Biochemist: The target is an XisI protein from Bacteroidota, possibly just one domain of it. Our nanobody meets it at a site made of strands and loops, with some helix alongside.

Target sequence: MEKIKQYQQIIASTLKEYATSNVPGMEDEVLLDFENNHFQLVTVGWNDGKYLFLPLFHLDIKPDGKIWLMVNNTDVRIAEVLVTKGVPRMDIVLGFQPQAIREYSDYAAA

Starting nanobody: DVQLQASGGGSVQAGGSLRLSCVASQNISRFINLGWYRQVPGSQRERVALIFKKTTEYAGSVEGRFTISRDNAKNSIYLQMNNLKPEDSAVYYCRAQGVGVYWGQGTQVTVSS

A model of the two together, with the target as the first chain:
């Protein structure tokens, strides 16, 4: 199995594990674009009288095969979740951080 | 608007236990994230424990010793802290995230050797 196909499966299963509709009025939706390697978990609906559209996680697989965490609007350490599922730290980039900050992380800078 | 009231802090000898409580003014079933953070003077707040949907996460330094839990009927979040160490001394803050982010006022935990 190609590395990219392996990472696609890991990302999809991870997002599906978090896609539980346990908040009244909100729906969790997993958006999987295997052709362009964009993956997202979004929560949408009415919460406390306000309409919310909130991407919880957004991940890209880049052409070099690395996983870029573009959005994390949660307190979950999703990069470490990917590591426990077999993704090497050096194949993960915290894309929501400036490059200068990424150089001091446990993950790849690019 | 949501108010969080933290309590249960205090002084304890190393090896002891404390249970922190955080009572919300609204139904906690509406929050995406529930958690406890801690802060020592001069440092950033650090995440101690988190409930996210059906999963829990812990800081490595507290894993196996601390347990986060919730009671939706009482609108409460708890942190059971066992085998406390002096390094656990901090102000502990509960946090809830839904539409907005809400913090408790903090409760001091002091662990003496």
């Amino acid at each position: 199995m190609e590395k990219i196909k392996q990472y696609q499966q890991i990302i999809a299963s991870t997002l599906k594990e978090y896609a539980t509709s346990n908040v009244p009025g909100m729906e969790d939706e997993v958006l999987l674009d295997f052709e362009n390697n964009h993956f997202q978990l979004v929560t949408v609906g009415w919460n406390d009288g306000k309409y919310l559209f909130l991407p919880l996680f957004h991940l890209d697989i880049k052409p070099d095969g690395k996983i870029w965490l573009m959005v994390n609007n949660t307190d979950v350490r999703i990069a470490e979740v990917l590591v426990t599922k077999g993704v090497p730290r050096m194949d993960i980039v915290l894309g929501f951080q400036p490059q200068a900050i990424r150089e001091y992380s446990d993950y790849a800078a690019a | 608007d949501v108010q969080l009231q933290a309590s249960g802090g205090g002084s304890v000898q190393a090896g002891g236990s404390l249970r922190l409580s955080c009572v919300a003014s609204q139904n906690i079933s509406r929050f995406i994230n529930l958690g406890w953070y801690r802060q020592v003077p001069g440092s950033q707040r650090e995440r101690v424990a988190l409930i996210f949907k059906k999963t829990t996460e812990y800081a490595g330094s507290v894993e196996g010793r601390f347990t986060i839990s919730r009671d939706n009927a009482k609108n409460s979040i708890y942190l059971q802290m066992n085998n406390l160490k002096p390094e656990d001394s901090a102000v502990y803050y509960c946090r809830a995230q839904g539409v907005g982010v809400y913090w408790g006022q903090g409760t001091q935990v002091t662990v003496s050797s």

How does the binder sit?

Structural biologist: All the structures and outcomes here are computed predictions, unchecked by experiment. Numbering runs sequentially along each chain, without an antibody scheme.

The binder's CDR2 lies against the target's Y18, F57, T74 and V76. Framework residues and CDR3 surround the target's D75, while CDR1 and CDR3 also reach the region around its N47, D48 and K50.

Biochemist: Should F52Y go into the affinity-maturation round?

Structural biologist: No, it is predicted to undermine binding badly. The binder's F52, in CDR2, packs against the target's Y18, F57, T74 and V76. With tyrosine there is no reliable pose, so I can't describe new contacts. This largely nonpolar patch may have no room or partner for a hydroxyl. The starting design remains the current lead.

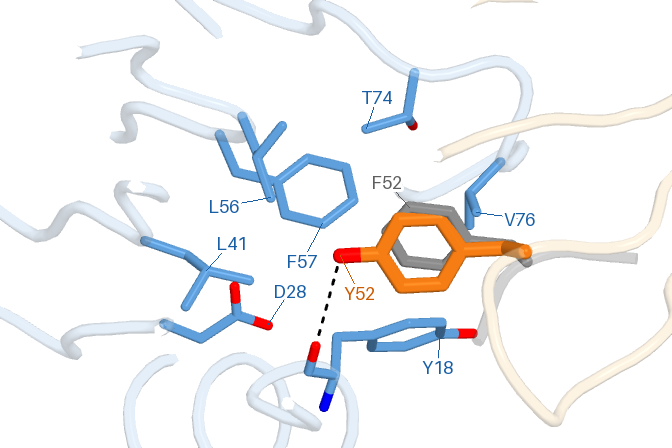
F52Y beside target Y18, F57, T74 and V76, with the old side chain gray, the new one orange and target residues blue, as in all the close-ups. Here and below, any dashes link polar atoms that lie close in one sampled model; the discussion ignores those that don't recur across predictions.

Biochemist: Characterise the effect of T55P on binding.

Structural biologist: Strongly unfavourable in the prediction. The binder's T55, also in CDR2, only grazes the target's Y18, and the proline design finds no convincing placement. So slight a contact hardly explains that. Proline restricts the backbone and removes an amide hydrogen, so it may distort the loop carrying F52.

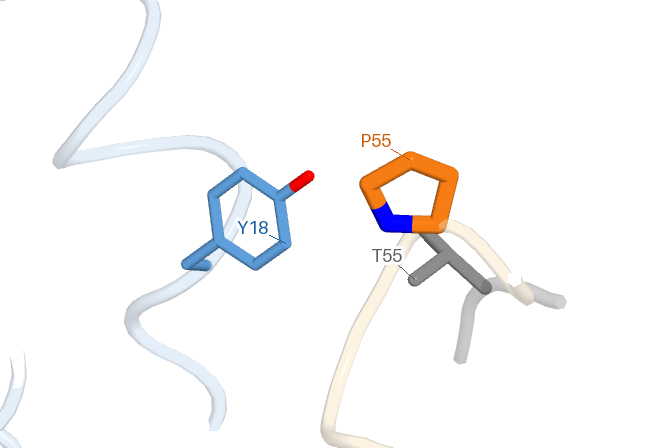
T55P near target Y18.

Biochemist: What does Q97E do to the interaction?

Structural biologist: It is expected to loosen it. The binder's Q97, in CDR3, hydrogen bonds to the backbone of the target's N73, whereas the glutamate design has an uncertain pose. Glutamine can donate a hydrogen bond to a backbone carbonyl and charged glutamate cannot, which may be the difference.

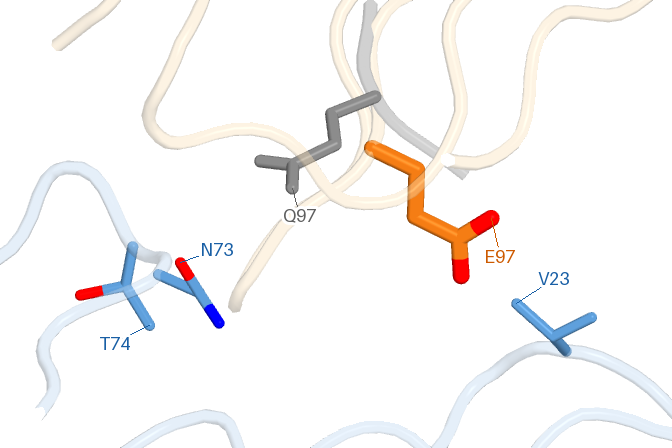
Q97E with target V23, N73 and T74.

Biochemist: Is Y58S one to take into maturation?

Structural biologist: No, modelled binding weakens. The binder's Y58, in CDR2, hydrogen bonds to the target's R77 through its own backbone. Serine could do that too, yet its design doesn't dock dependably. The contacts don't explain this, though the ring might support the nanobody's own structure.

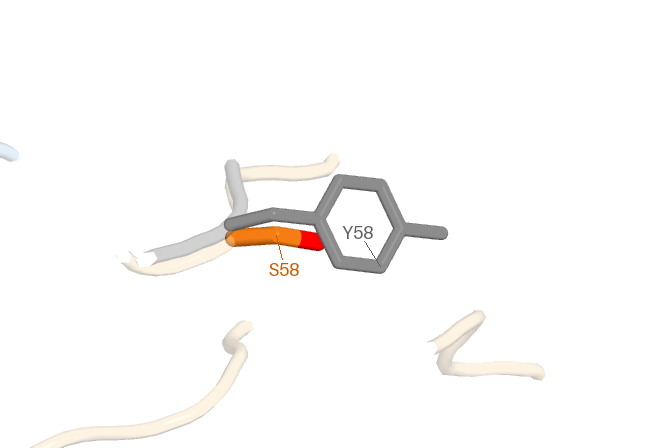
Y58S, with no target residue close enough to draw.

Biochemist: How would you characterise F52W?

Structural biologist: Very unfavourable, with predicted binding suffering heavily. Phenylalanine's packing against the target's Y18, F57, T74 and V76 gives way to an unresolved binding mode. Tryptophan is aromatic but bulkier, and taken with tyrosine it suggests a close fit around the original ring.

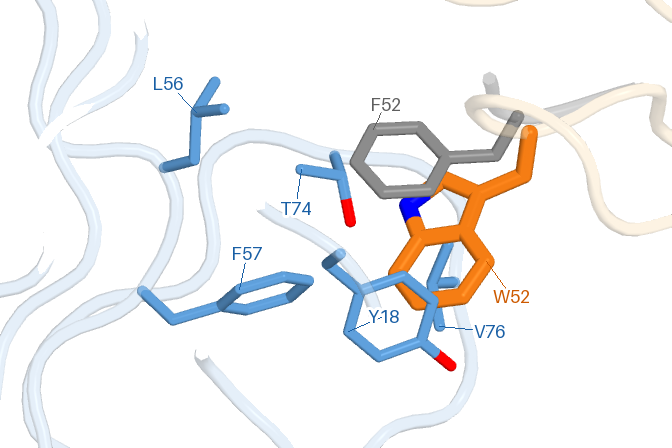
F52W laid onto the earlier pose, among target Y18, L56, F57, T74 and V76.

Biochemist: Say what R95L does to the interaction.

Structural biologist: It loosens the computed interaction greatly. The binder's R95, in CDR3, forms a salt bridge with the target's D75, which the framework's Y37 and R47 also engage. No trustworthy pose emerges with leucine, which probably leaves that enclosed carboxylate short of a positive partner.

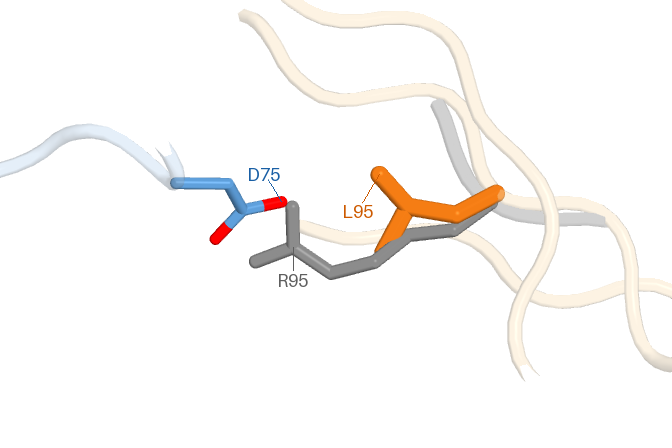
R95L laid onto the earlier pose, next to target D75.

Biochemist: Should S29D go into the maturation round?

Structural biologist: Yes, it is predicted to boost binding. The binder's S29, in CDR1, merely brushes the target's N22, V23 and P24. Aspartate packs against P24, and the binder's T55 now packs on the target's Y18. No salt bridge appears, so I infer a better fit more than a charge effect. This design becomes the current lead.

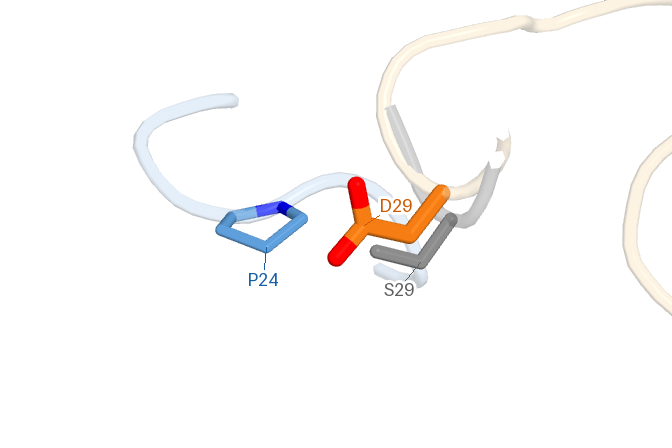
S29D beside target P24.

Biochemist: Characterise the effect of R30N+I32F on that lead.

Structural biologist: Favourable, as modelled binding improves. Both mutations are in CDR1. The binder's R30 packs and forms a salt bridge with the target's D48, while N30 instead packs and hydrogen bonds with the target's N47. The binder's I32 hardly reaches the target's T43, L54 and L56, while F32 packs on V23, T43 and L56, plausibly filling a nonpolar space.

Elsewhere, the binder's D1 gains a salt bridge with the target's K50, and its Q26 a hydrogen bond to the target's D48. Packing is lost between binder D29 and target P24, and between binder N33 and target D75. This design can't divide the credit between the mutations, and both join S29D in the current lead.

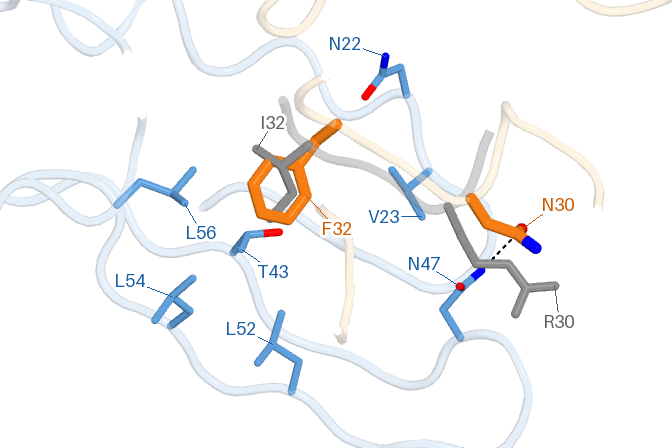
R30N+I32F with target V23, T43, N47 and L56 among the surrounding residues.

Biochemist: What does Y102L do to the interaction?

Structural biologist: It loosens it, according to the prediction. The binder's Y102, in CDR3, sits just within reach of the target's K50, and leucine keeps no steady contact. The binder's N33 regains its packing on the target's D75, but the links from binder D1 to target K50 and binder Q26 to target D48 disappear. Tyrosine may help hold this edge of the interface in place.

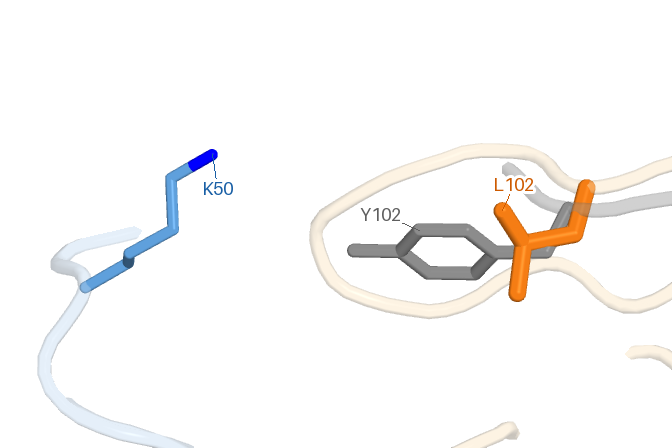
Y102L near target K50.

Biochemist: Would you put F32L+G98E into maturation?

Structural biologist: No, the pair is expected to undermine binding severely. In the lead, the binder's F32 packs on the target's V23, T43 and L56, and its G98, in CDR3, skims the target's L52. The double mutant has no well-defined pose. Leucine may underfill the ring's space, or glutamate may crowd a position suited to glycine, and I can't separate the two.

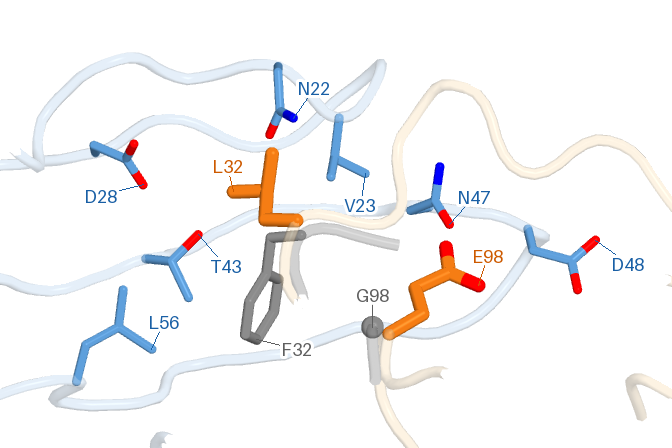
F32L+G98E laid onto the earlier pose, with target V23, T43, N47, D48 and L56.

Biochemist: Characterise R95N for me.

Structural biologist: Highly unfavourable for computed binding. The lead has the salt bridge from the binder's R95 to the target's D75, while the asparagine design can't be placed with confidence. Asparagine is polar but short and neutral. Together with leucine, it suggests that this position needs arginine's charge, its reach, or both.

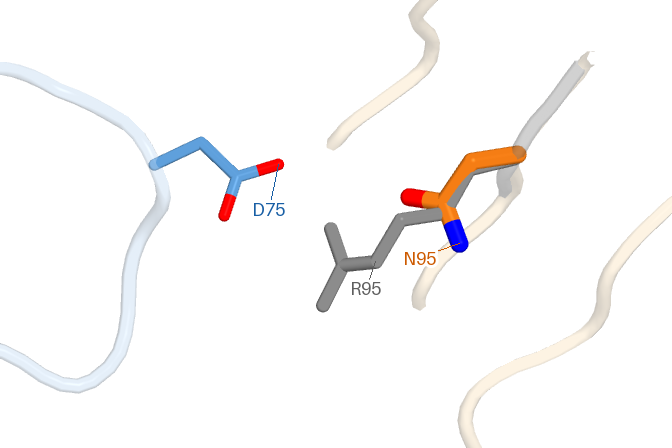
R95N laid onto the earlier pose, next to target D75.

Biochemist: Say what I28L does to the interaction.

Structural biologist: It is predicted to tighten it. Neither isoleucine nor leucine at this CDR1 position touches the target steadily. However, the binder's N33 gains a hydrogen bond to the backbone of the target's T74, while the binder's N30 stops packing on the target's N47 but keeps its hydrogen bond. The effect looks indirect, perhaps through a change in how the loop is seated. I28L is added to the current lead.

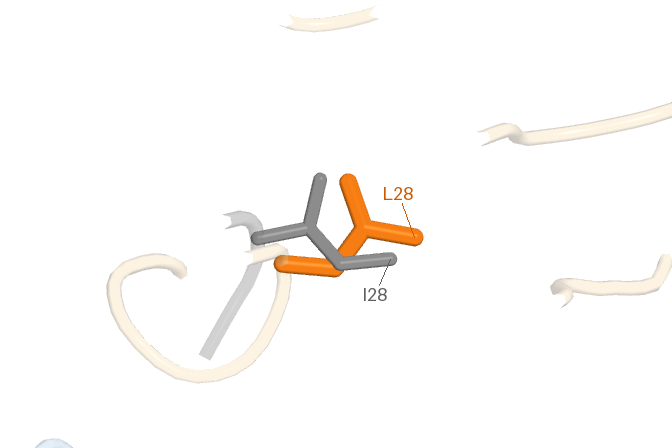
I28L, with no target residue close enough to draw.

Biochemist: Should F52Q go into the round?

Structural biologist: No, modelled binding falls sharply. The binder's F52 still lies against the target's Y18, F57, T74 and V76, and glutamine yields no credible pose. A flexible amide is probably a poor substitute for a flat nonpolar ring. With tyrosine and tryptophan also faring badly, the patch seems selective for both shape and low polarity.

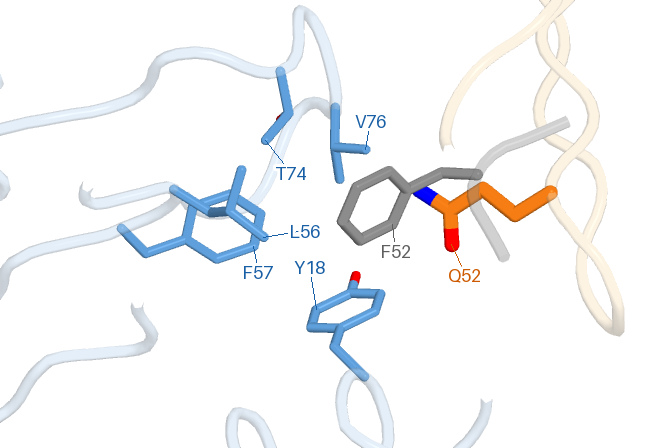
F52Q laid onto the earlier pose, among target Y18, L56, F57, T74 and V76.

Biochemist: What is the effect of N33D+F52Y on binding?

Structural biologist: Markedly unfavourable, by prediction. The lead has the binder's N33 hydrogen bonded to the backbone of the target's T74, and F52 in its usual patch. With both changed, the pose is uncertain. Aspartate would bring negative charge near the target's D75, but F52Y is very damaging alone, so this says little about N33D itself.

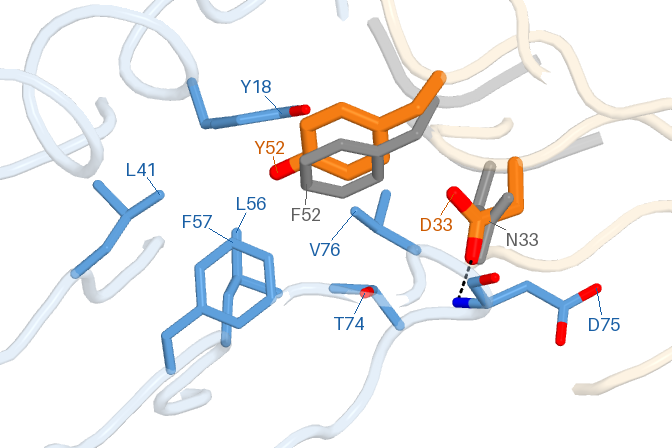
N33D+F52Y with target Y18, F57, T74, D75 and V76.

Biochemist: What does N30R do to the interaction?

Structural biologist: It loosens the predicted interaction substantially. Restoring arginine trades the hydrogen bond to the target's N47 for the original packing and salt bridge with its D48. Meanwhile, the binder's Q26 loses its hydrogen bond to D48, and its F32 no longer packs on the target's V23 and T43. I infer that the long side chain shifts CDR1 and costs more than the salt bridge returns. In this background asparagine matters in its own right, and it stays.

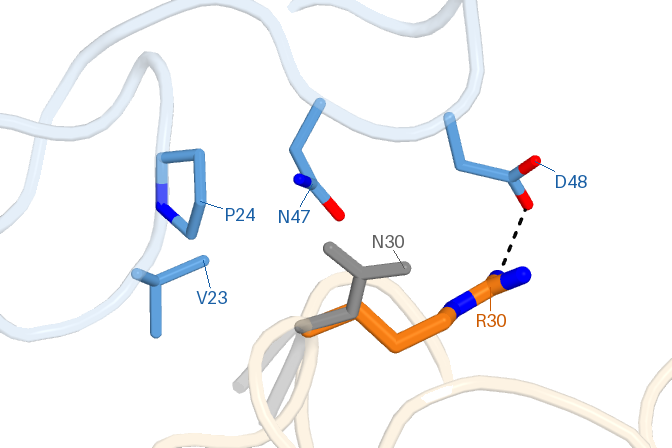
N30R with target V23, P24, N47 and D48.

Biochemist: Does V99L+Y102N belong in the maturation round?

Structural biologist: No, it is expected to undermine binding considerably. In the lead's CDR3, V99 packs on the target's N47, K50 and L52, and Y102 now hydrogen bonds to that K50. The mutant settles into no reliable pose. Leucine may be too long and asparagine too short, but neither is tested alone.

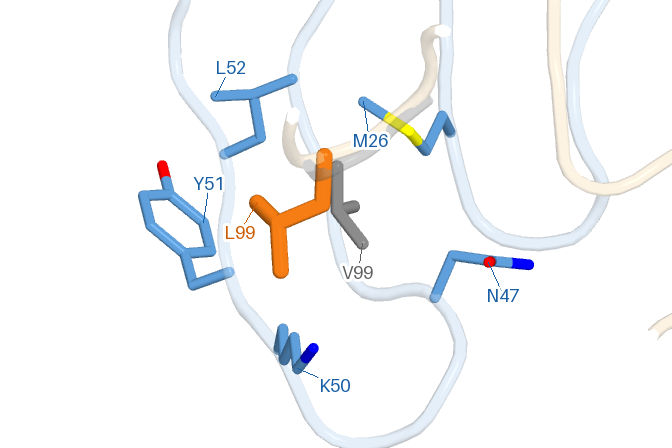
V99L laid onto the earlier pose, with target M26, N47, K50, Y51 and L52.

Biochemist: Which design comes out best overall?

Structural biologist: The one carrying I28L+S29D+R30N+I32F, all in CDR1. Its predicted binding is far better than the starting design's, though the modelled interface is only moderately confident.

Final nanobody: DVQLQASGGGSVQAGGSLRLSCVASQNLDNFFNLGWYRQVPGSQRERVALIFKKTTEYAGSVEGRFTISRDNAKNSIYLQMNNLKPEDSAVYYCRAQGVGVYWGQGTQVTVSS

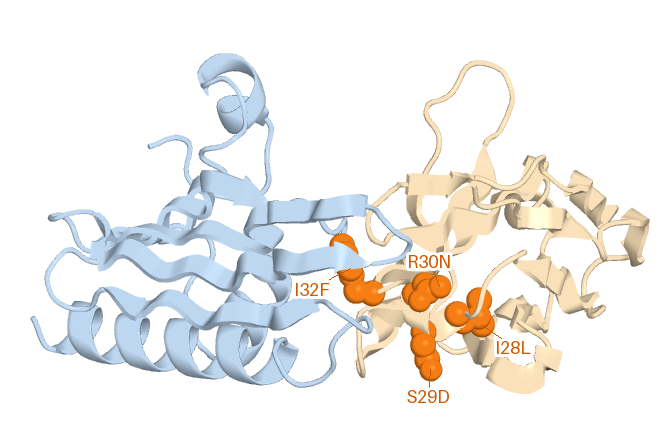
The whole final complex, with the target pale blue, the binder pale orange and the side chains that differ from the start as orange spheres.

Biochemist: So what does this target want from a binder?

Structural biologist: The predictions favour phenylalanine at binder position 52, against the target's Y18, F57, T74 and V76, and arginine at 95, paired with the target's D75. They also favour a neutral amide at 97 for the backbone of the target's N73. The binder's Y37, R47, L50, K53 and E57 make contacts throughout, but are untested.

In CDR1, they favour leucine at 28, aspartate at 29 and asparagine at 30, the last facing the target's N47. These go with F32 on the target's V23, T43 and L56, although that ring's contribution is never isolated. Near the target's K50, they favour keeping Y102 and, less certainly, V99.

They argue against larger or more polar residues at 52, short neutral ones at 95, glutamate at 97, proline at 55 and serine at 58. They also disfavour arginine at 30 in the improved loop, where gaining a salt bridge comes at the expense of the neighbouring contacts.